Q: An arginine on the target, a DUF309 domain-containing protein from Acidobacteriota, hydrogen-bonds to the backbone of an 80-residue minibinder. What surrounds it?

The target is: MNDSEFVRAVERCEFPKESFHHRDHIRLAWIYLRQCDRGEAERRMADTIRRFAAHHGVTDKYHETITLAWMRLVAHALAQAPDAALQDLVGRVPSLLDKNAIAEYYSDAVLQSDAAKSAWAEPDKRPLP

The starting binder is: SPSAASQLASALLDQPEPVIDVFAGFLREVAAHGGRVPGEVGERQLRRFEEARRENGVEPETFERLYALFEQAAQDLAEQ

Folding the sequences together gives this model.
């Protein structure tokens, strides 16, 4: 599935829910950040993921802080190599494939809070780059 | 020339997510130990690698390559 087909499938909620994992979240972030500035990419990502969760009846699983934190991490990696293909980007920053790497920045207490799920929360362990 | 960790991450991108999770998480754990994990940690990691390979139908040659890259990445960390 090429990038255009992938984005279309996710945005139309046609991408299989049970196949949409962290790697696919990172791919979508990478596509949006190459297409538009960070602010617009963050808005599109949040809107797309929120709609995808609602379509599949799992709106309670949407997490705004995790969603936007990964956007910042991918944006930072891209700033170091603006033209990187996804494979090269994850090669340069292997932690992008580690869905638990966010724990370096956020405690479990913050991540499990309703506040962090519904709106941006600043990291409580280390600042994001 | 790309590092073993870089090659591992690039090769993992096309693997099933459970396989990605095991390799990425254990690489972070190995890095936290400076590349040299205690024997019981290494044995636990190997059991989890084998489970992930079996459960996700990863070809033996592909798994051997991923694991060789993982071991080289750990050795590179230990030599820093």
């Amino acid at each position: 599935m090429n990038d255009s087909e992938f984005v279309r499938a996710v945005e139309r909620c046609e991408f299989p829910k049970e196949s949409f994992h962290h790697r696919d979240h990172i791919r979508l972030a990478w596509i949006y950040l190459r297409q538009c500035d960070r602010g617009e990419a963050e808005r599109r990502m949040a809107d797309t993921i929120r709609r995808f969760a609602a379509h599949h009846g799992v709106t309670d699983k949407y997490h705004e802080t995790i969603t936007l934190a990964w956007m910042r991490l991918v944006a930072h990696a891209l700033a170091q190599a603006p033209d990187a293909a996804l494979q090269d980007l994850v090669g340069r920053v292997p932690s992008l494939l580690d869905k638990n790497a966010i724990a370096e920045y956020y405690s479990d207490a913050v991540l499990q809070s309703d506040a962090a799920k519904s709106a941006w929360a600043e990291p409580d362990k280390r600042p994001l780059p | 020339s790309p590092s073993a960790a870089s090659q591992l991450a690039s090769a993992l991108l096309d693997q099933p997510e459970p396989v990605i999770d095991v390799f990425a998480g254990f690489l972070r754990e190995v890095a936290a130990h400076g590349g040299r994990v205690p024997g019981e940690v290494g044995e636990r990691q190997l059991r989890r690698f084998e489970e992930a390979r079996r459960e996700n139908g990863v070809e033996p040659e592909t798994f051997e390559r991923l694991y060789a890259l993982f071991e080289q990445a750990a050795q590179d960390l230990a030599e820093q």

A: That arginine, R23, meets the end of the binder's first helix and the following loop. Helix 1 lies against target L86, Q87, V90, G91 and P94, while helix 2 reaches target H21 to R23 and L97 to N100. All structures and outcomes here come from computation, with nothing measured.

Q: Binder A5 grazes target P94, while E17 touches target H21 and H22 and hydrogen-bonds to the R23 backbone. What does A5Q+E17L do?

A: Predicted affinity decreases sharply. No reliable pose emerges, and neither edit can be blamed alone.

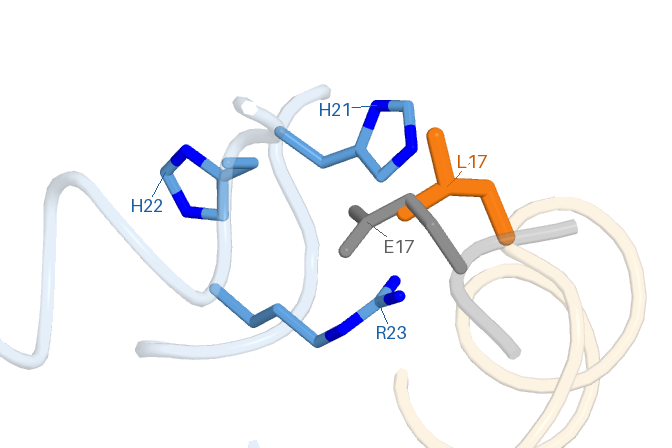
E17L beside target H21, H22 and R23, with the old side chain gray, the new one orange and target residues blue. Each close-up shows one of several predicted models, with close polar atoms joined by dashes; some don't hold up in repeat predictions, and the text doesn't count them.

Q: And L13Q+Q15D? Both original residues bond to target R23 through their backbones, and L13 rests against target L86, Q87 and V90.

A: The predicted effect is strongly negative, leaving the binder's placement uncertain. Polar glutamine may suit that largely hydrophobic patch poorly, though Q15D could contribute.

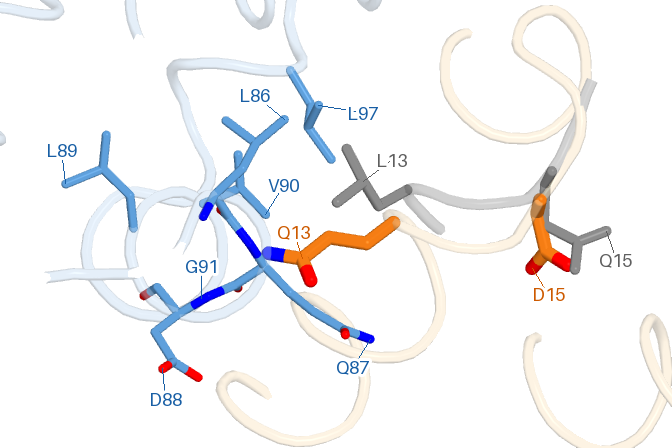
L13Q+Q15D laid onto the earlier pose, near target L86, Q87 and V90.

Q: What about E17Q, at the position beside target H21, H22 and R23?

A: Predicted affinity is about unchanged, so E17 stays. Glutamine keeps the H21 contact and R23 bond, suggesting the charge is dispensable.

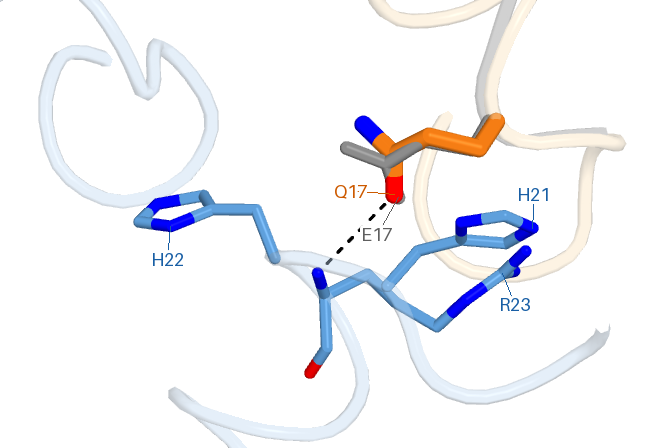
E17Q near target H21, H22 and R23.

Q: Binder S6 touches target G91 and hydrogen-bonds to its backbone. How does S6N fare?

A: The predicted effect is negative. Asparagine keeps both interactions, but binder S10 loses its packing against target Q87, so the larger side chain may nudge the helix.

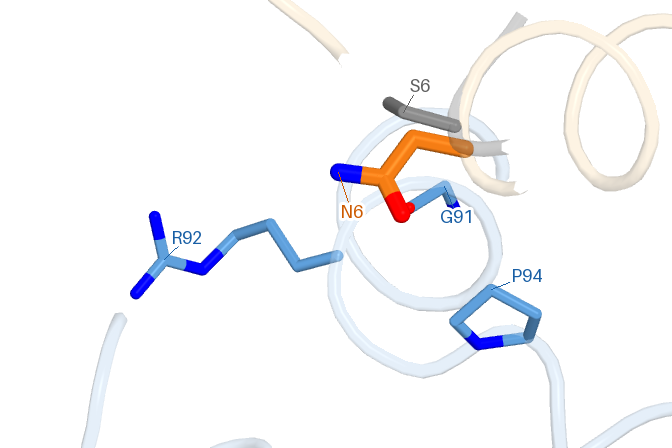
S6N near target G91, R92 and P94.

Q: Binder A9 sits against target V90 and P94. What happens with A9Y?

A: There is a large decrease in predicted affinity, with no dependable pose. Tyrosine probably needs more room than this spot offers.

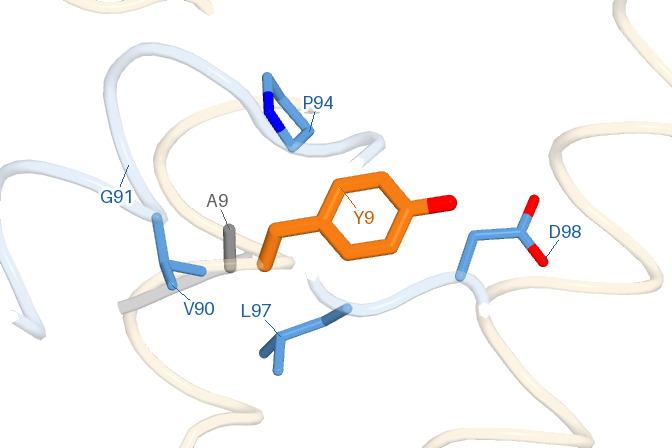
A9Y near target V90, G91 and P94.

Q: Binder D21 forms a salt bridge with target K99, and R28 forms one with target D98 while touching N100. What of D21E+R28E?

A: Predicted affinity decreases greatly. E21 keeps its bridge, but E28 merely touches target S95 and D98, and binder E17 loses its R23 bond. Facing D98 with a like charge is a plausible cause, though the edits are not separated.

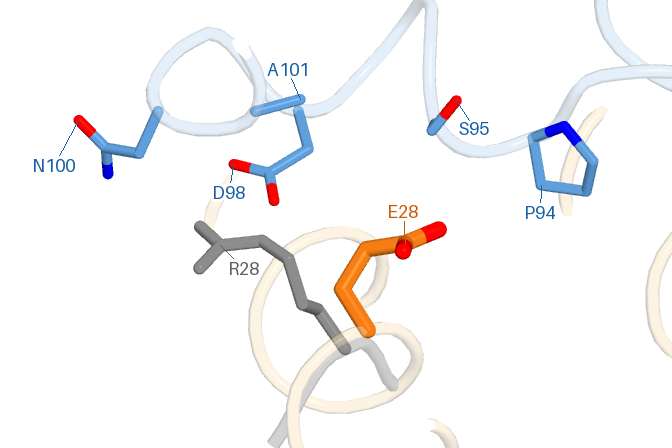
R28E near target S95, D98 and N100.

Q: How does E17M do, replacing the glutamate that meets the target's two histidines and R23?

A: Its predicted effect is strongly negative. Methionine touches both histidines but loses the R23 bond. A long hydrophobic side chain may be a poor match for this polar spot.

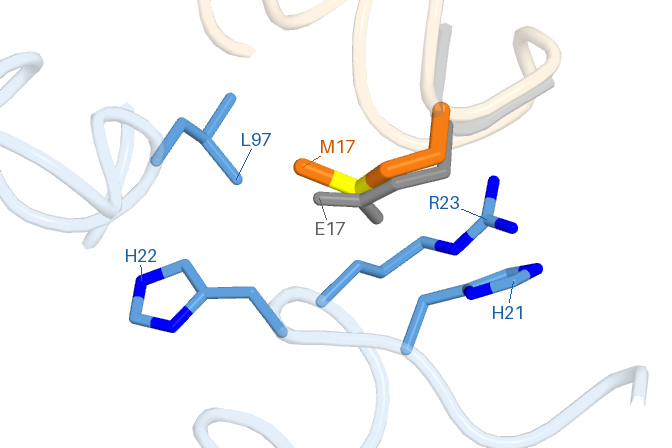
E17M near target H21, H22 and R23.

Q: L13F+E17A changes the leucine on target L86, Q87 and V90 along with that same glutamate. What follows?

A: Predicted affinity holds roughly level, and the variant is not kept. F13 retains the leucine's contacts and adds packing against R23, A17 touches only H21, and binder S10 loses its Q87 packing. Either both edits are tolerated or one offsets the other.

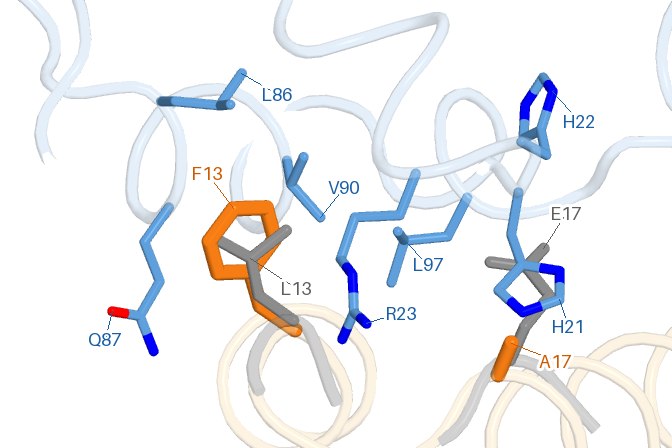
L13F+E17A near target H21, R23, L86, Q87 and V90.

Q: What does R28L do, given that arginine's bridge to target D98 and contact with N100?

A: It decreases predicted affinity steeply, and no trustworthy pose remains. Leucine cannot form the bridge, which suggests that positive charge matters here.

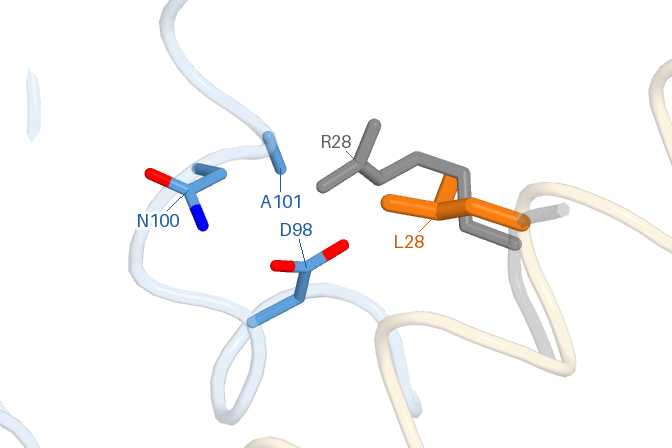
R28L laid onto the earlier pose, near target D98, N100 and A101.

Q: And Q15K+D21V, where Q15 bonds to target R23 and D21 pairs with target K99?

A: The predicted effect is negative. K15 keeps the backbone bond, but V21 only brushes K99, and binder E17 loses its R23 bond. The missing salt bridge may be responsible, though neither edit is isolated.

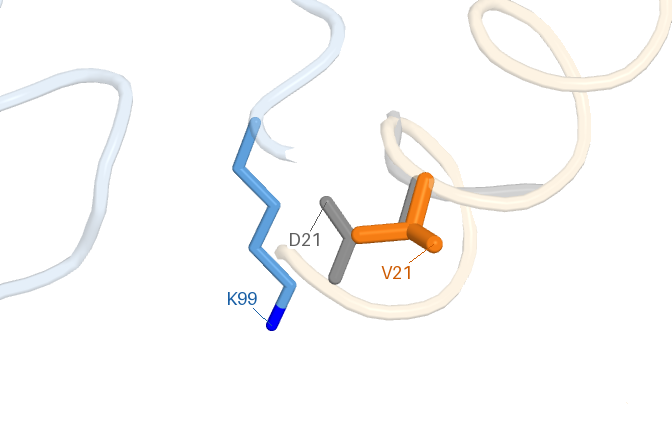
D21V beside target K99.

Q: Binder A31, in helix 2, has no consistent target contact. What comes of A31R?

A: Predicted affinity increases, making this the best design so far and the base for further edits. R31 has no consistent contact in this model either, so contacts do not explain the gain.

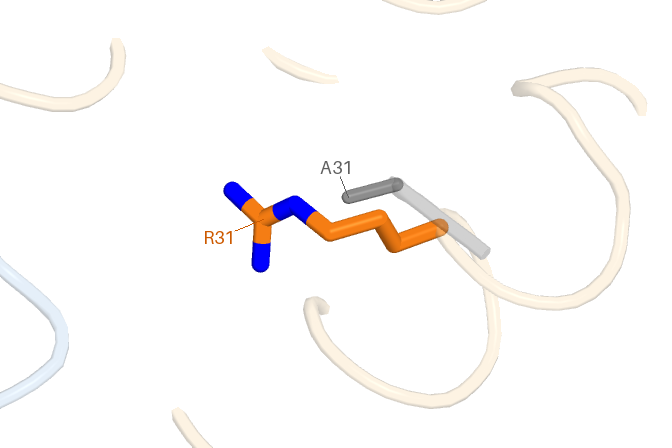
A31R, with no target residue close enough to draw.

Q: What about adding A5L+H33R? A5 skims target P94, and H33 makes no lasting contact.

A: Against the A31R design, predicted affinity decreases. L5 settles against P94 and binder A9 gains contact with target V90, while R33 stays unengaged. The backbone of binder S10 loses its bond to target Q87, which may offset the added packing, but the cause is unclear.

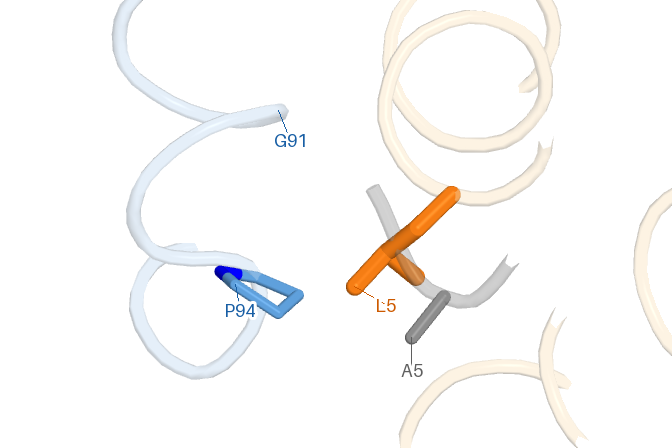
A5L near target G91 and P94.

Q: Binder S6 bonds to target G91, and A24 lies against target D98. How does S6F+A24P turn out?

A: The predicted effect is strongly negative, without a credible pose. Phenylalanine may crowd G91 and proline may disrupt helix 2, and either could suffice.

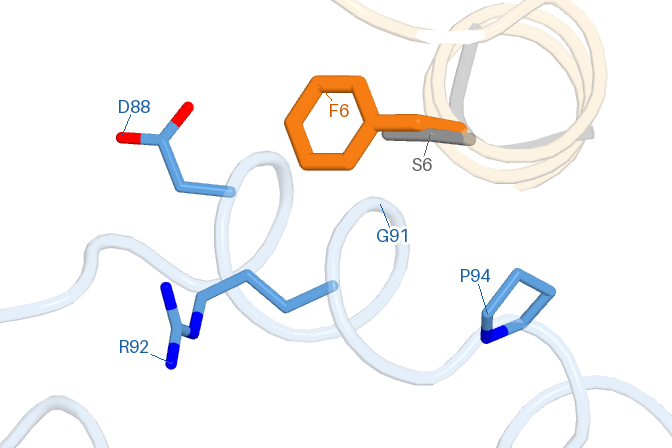
S6F laid onto the earlier pose, near target G91, R92 and P94.

Q: Binder S10 touches and hydrogen-bonds to target Q87. What if it changes along with the alanine by D98, in S10D+A24L?

A: Predicted affinity decreases by a wide margin. L24 reaches target P94, L97 and D98, and binder A9 and L13 gain packing, but D10 loses the Q87 bonds and binder I20 leaves target R23. The extra packing apparently cannot make up for the losses.

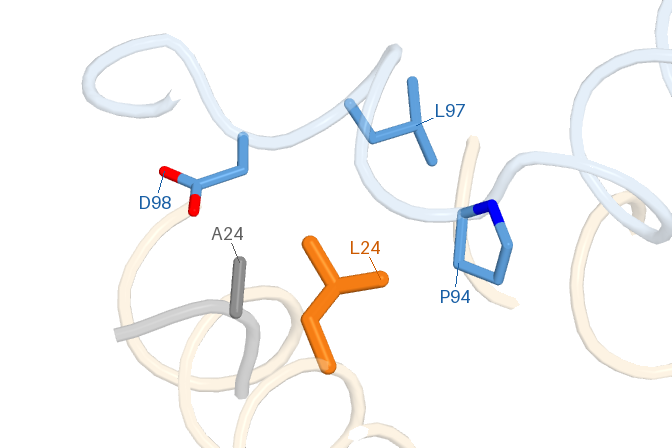
A24L near target P94, L97 and D98.

Q: In the best design so far, I20 leans on target R23. What does I20F bring?

A: A large negative predicted effect, with the binder no longer reliably placed. The aromatic ring is probably too bulky or the wrong shape.

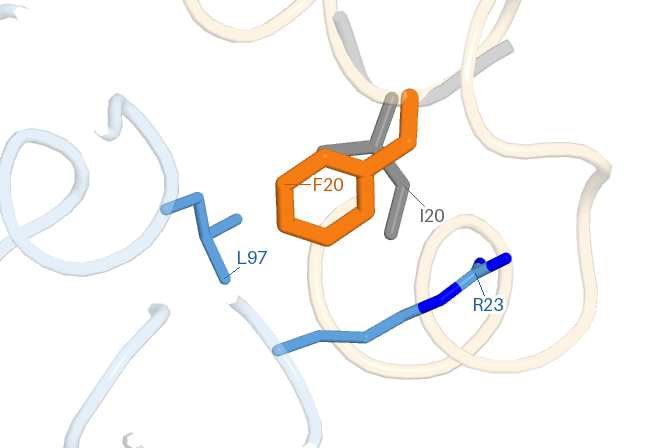
I20F near target R23 and L97.

Q: Binder D14, in the loop, lightly touches target R23, while Q45, in helix 3, has no stable contact. And D14N+Q45Y?

A: The predicted effect is positive, and both edits are kept. N14 brushes target R23 and Q87, and Y45 remains unengaged. Binder A9, L27 and R28 gain packing against target V90, P94 and D98 respectively, while E17 loses its R23 bond. The binder may settle differently, but neither edit can take sole credit.

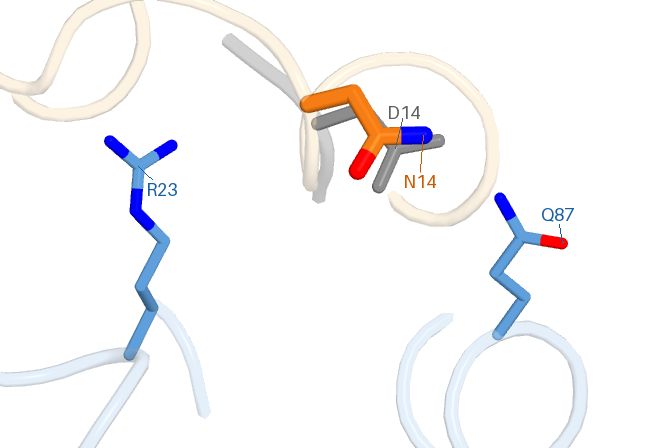
D14N near target R23 and Q87.

Q: Which design is best overall?

A: The one carrying D14N+A31R+Q45Y, with predicted affinity far above the start. Its interface is confidently modelled, and here R31 joins R28 in forming a salt bridge with target D98.

Its sequence is: SPSAASQLASALLNQPEPVIDVFAGFLREVRAHGGRVPGEVGERYLRRFEEARRENGVEPETFERLYALFEQAAQDLAEQ

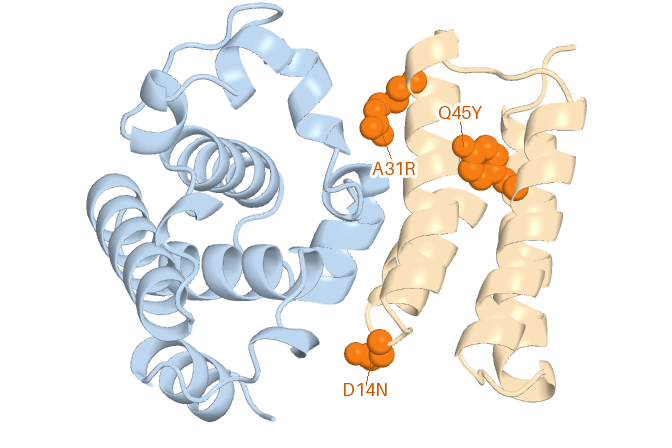
The final complex, with the target pale blue, the binder pale orange and the D14N+A31R+Q45Y side chains as orange spheres.

Q: So what does this target want from a binder?

A: In helix 1, the predictions favor small residues: S6 and S10 bonding to the target backbone at G91 and Q87, and A9 against V90 and P94. Binder position 13 suits a hydrophobe, leucine or perhaps phenylalanine, and its backbone joins that of position 15 in holding target R23.

In helix 2, they favor I20 against target R23 and L97, an acid at 21 for K99, probably a small residue at 24, and arginines at 28 and 31 near D98. Position 17 accepts glutamate or glutamine, and its R23 bond appears dispensable. N14 and Y45 are favored as a pair.

They argue against extra bulk at binder positions 6, 9 and 20, large hydrophobes at 17, and losing the positive charge at 28. Paired edits also cast doubt on aspartate at 10, a polar residue at 13, valine at 21, and proline or leucine at 24.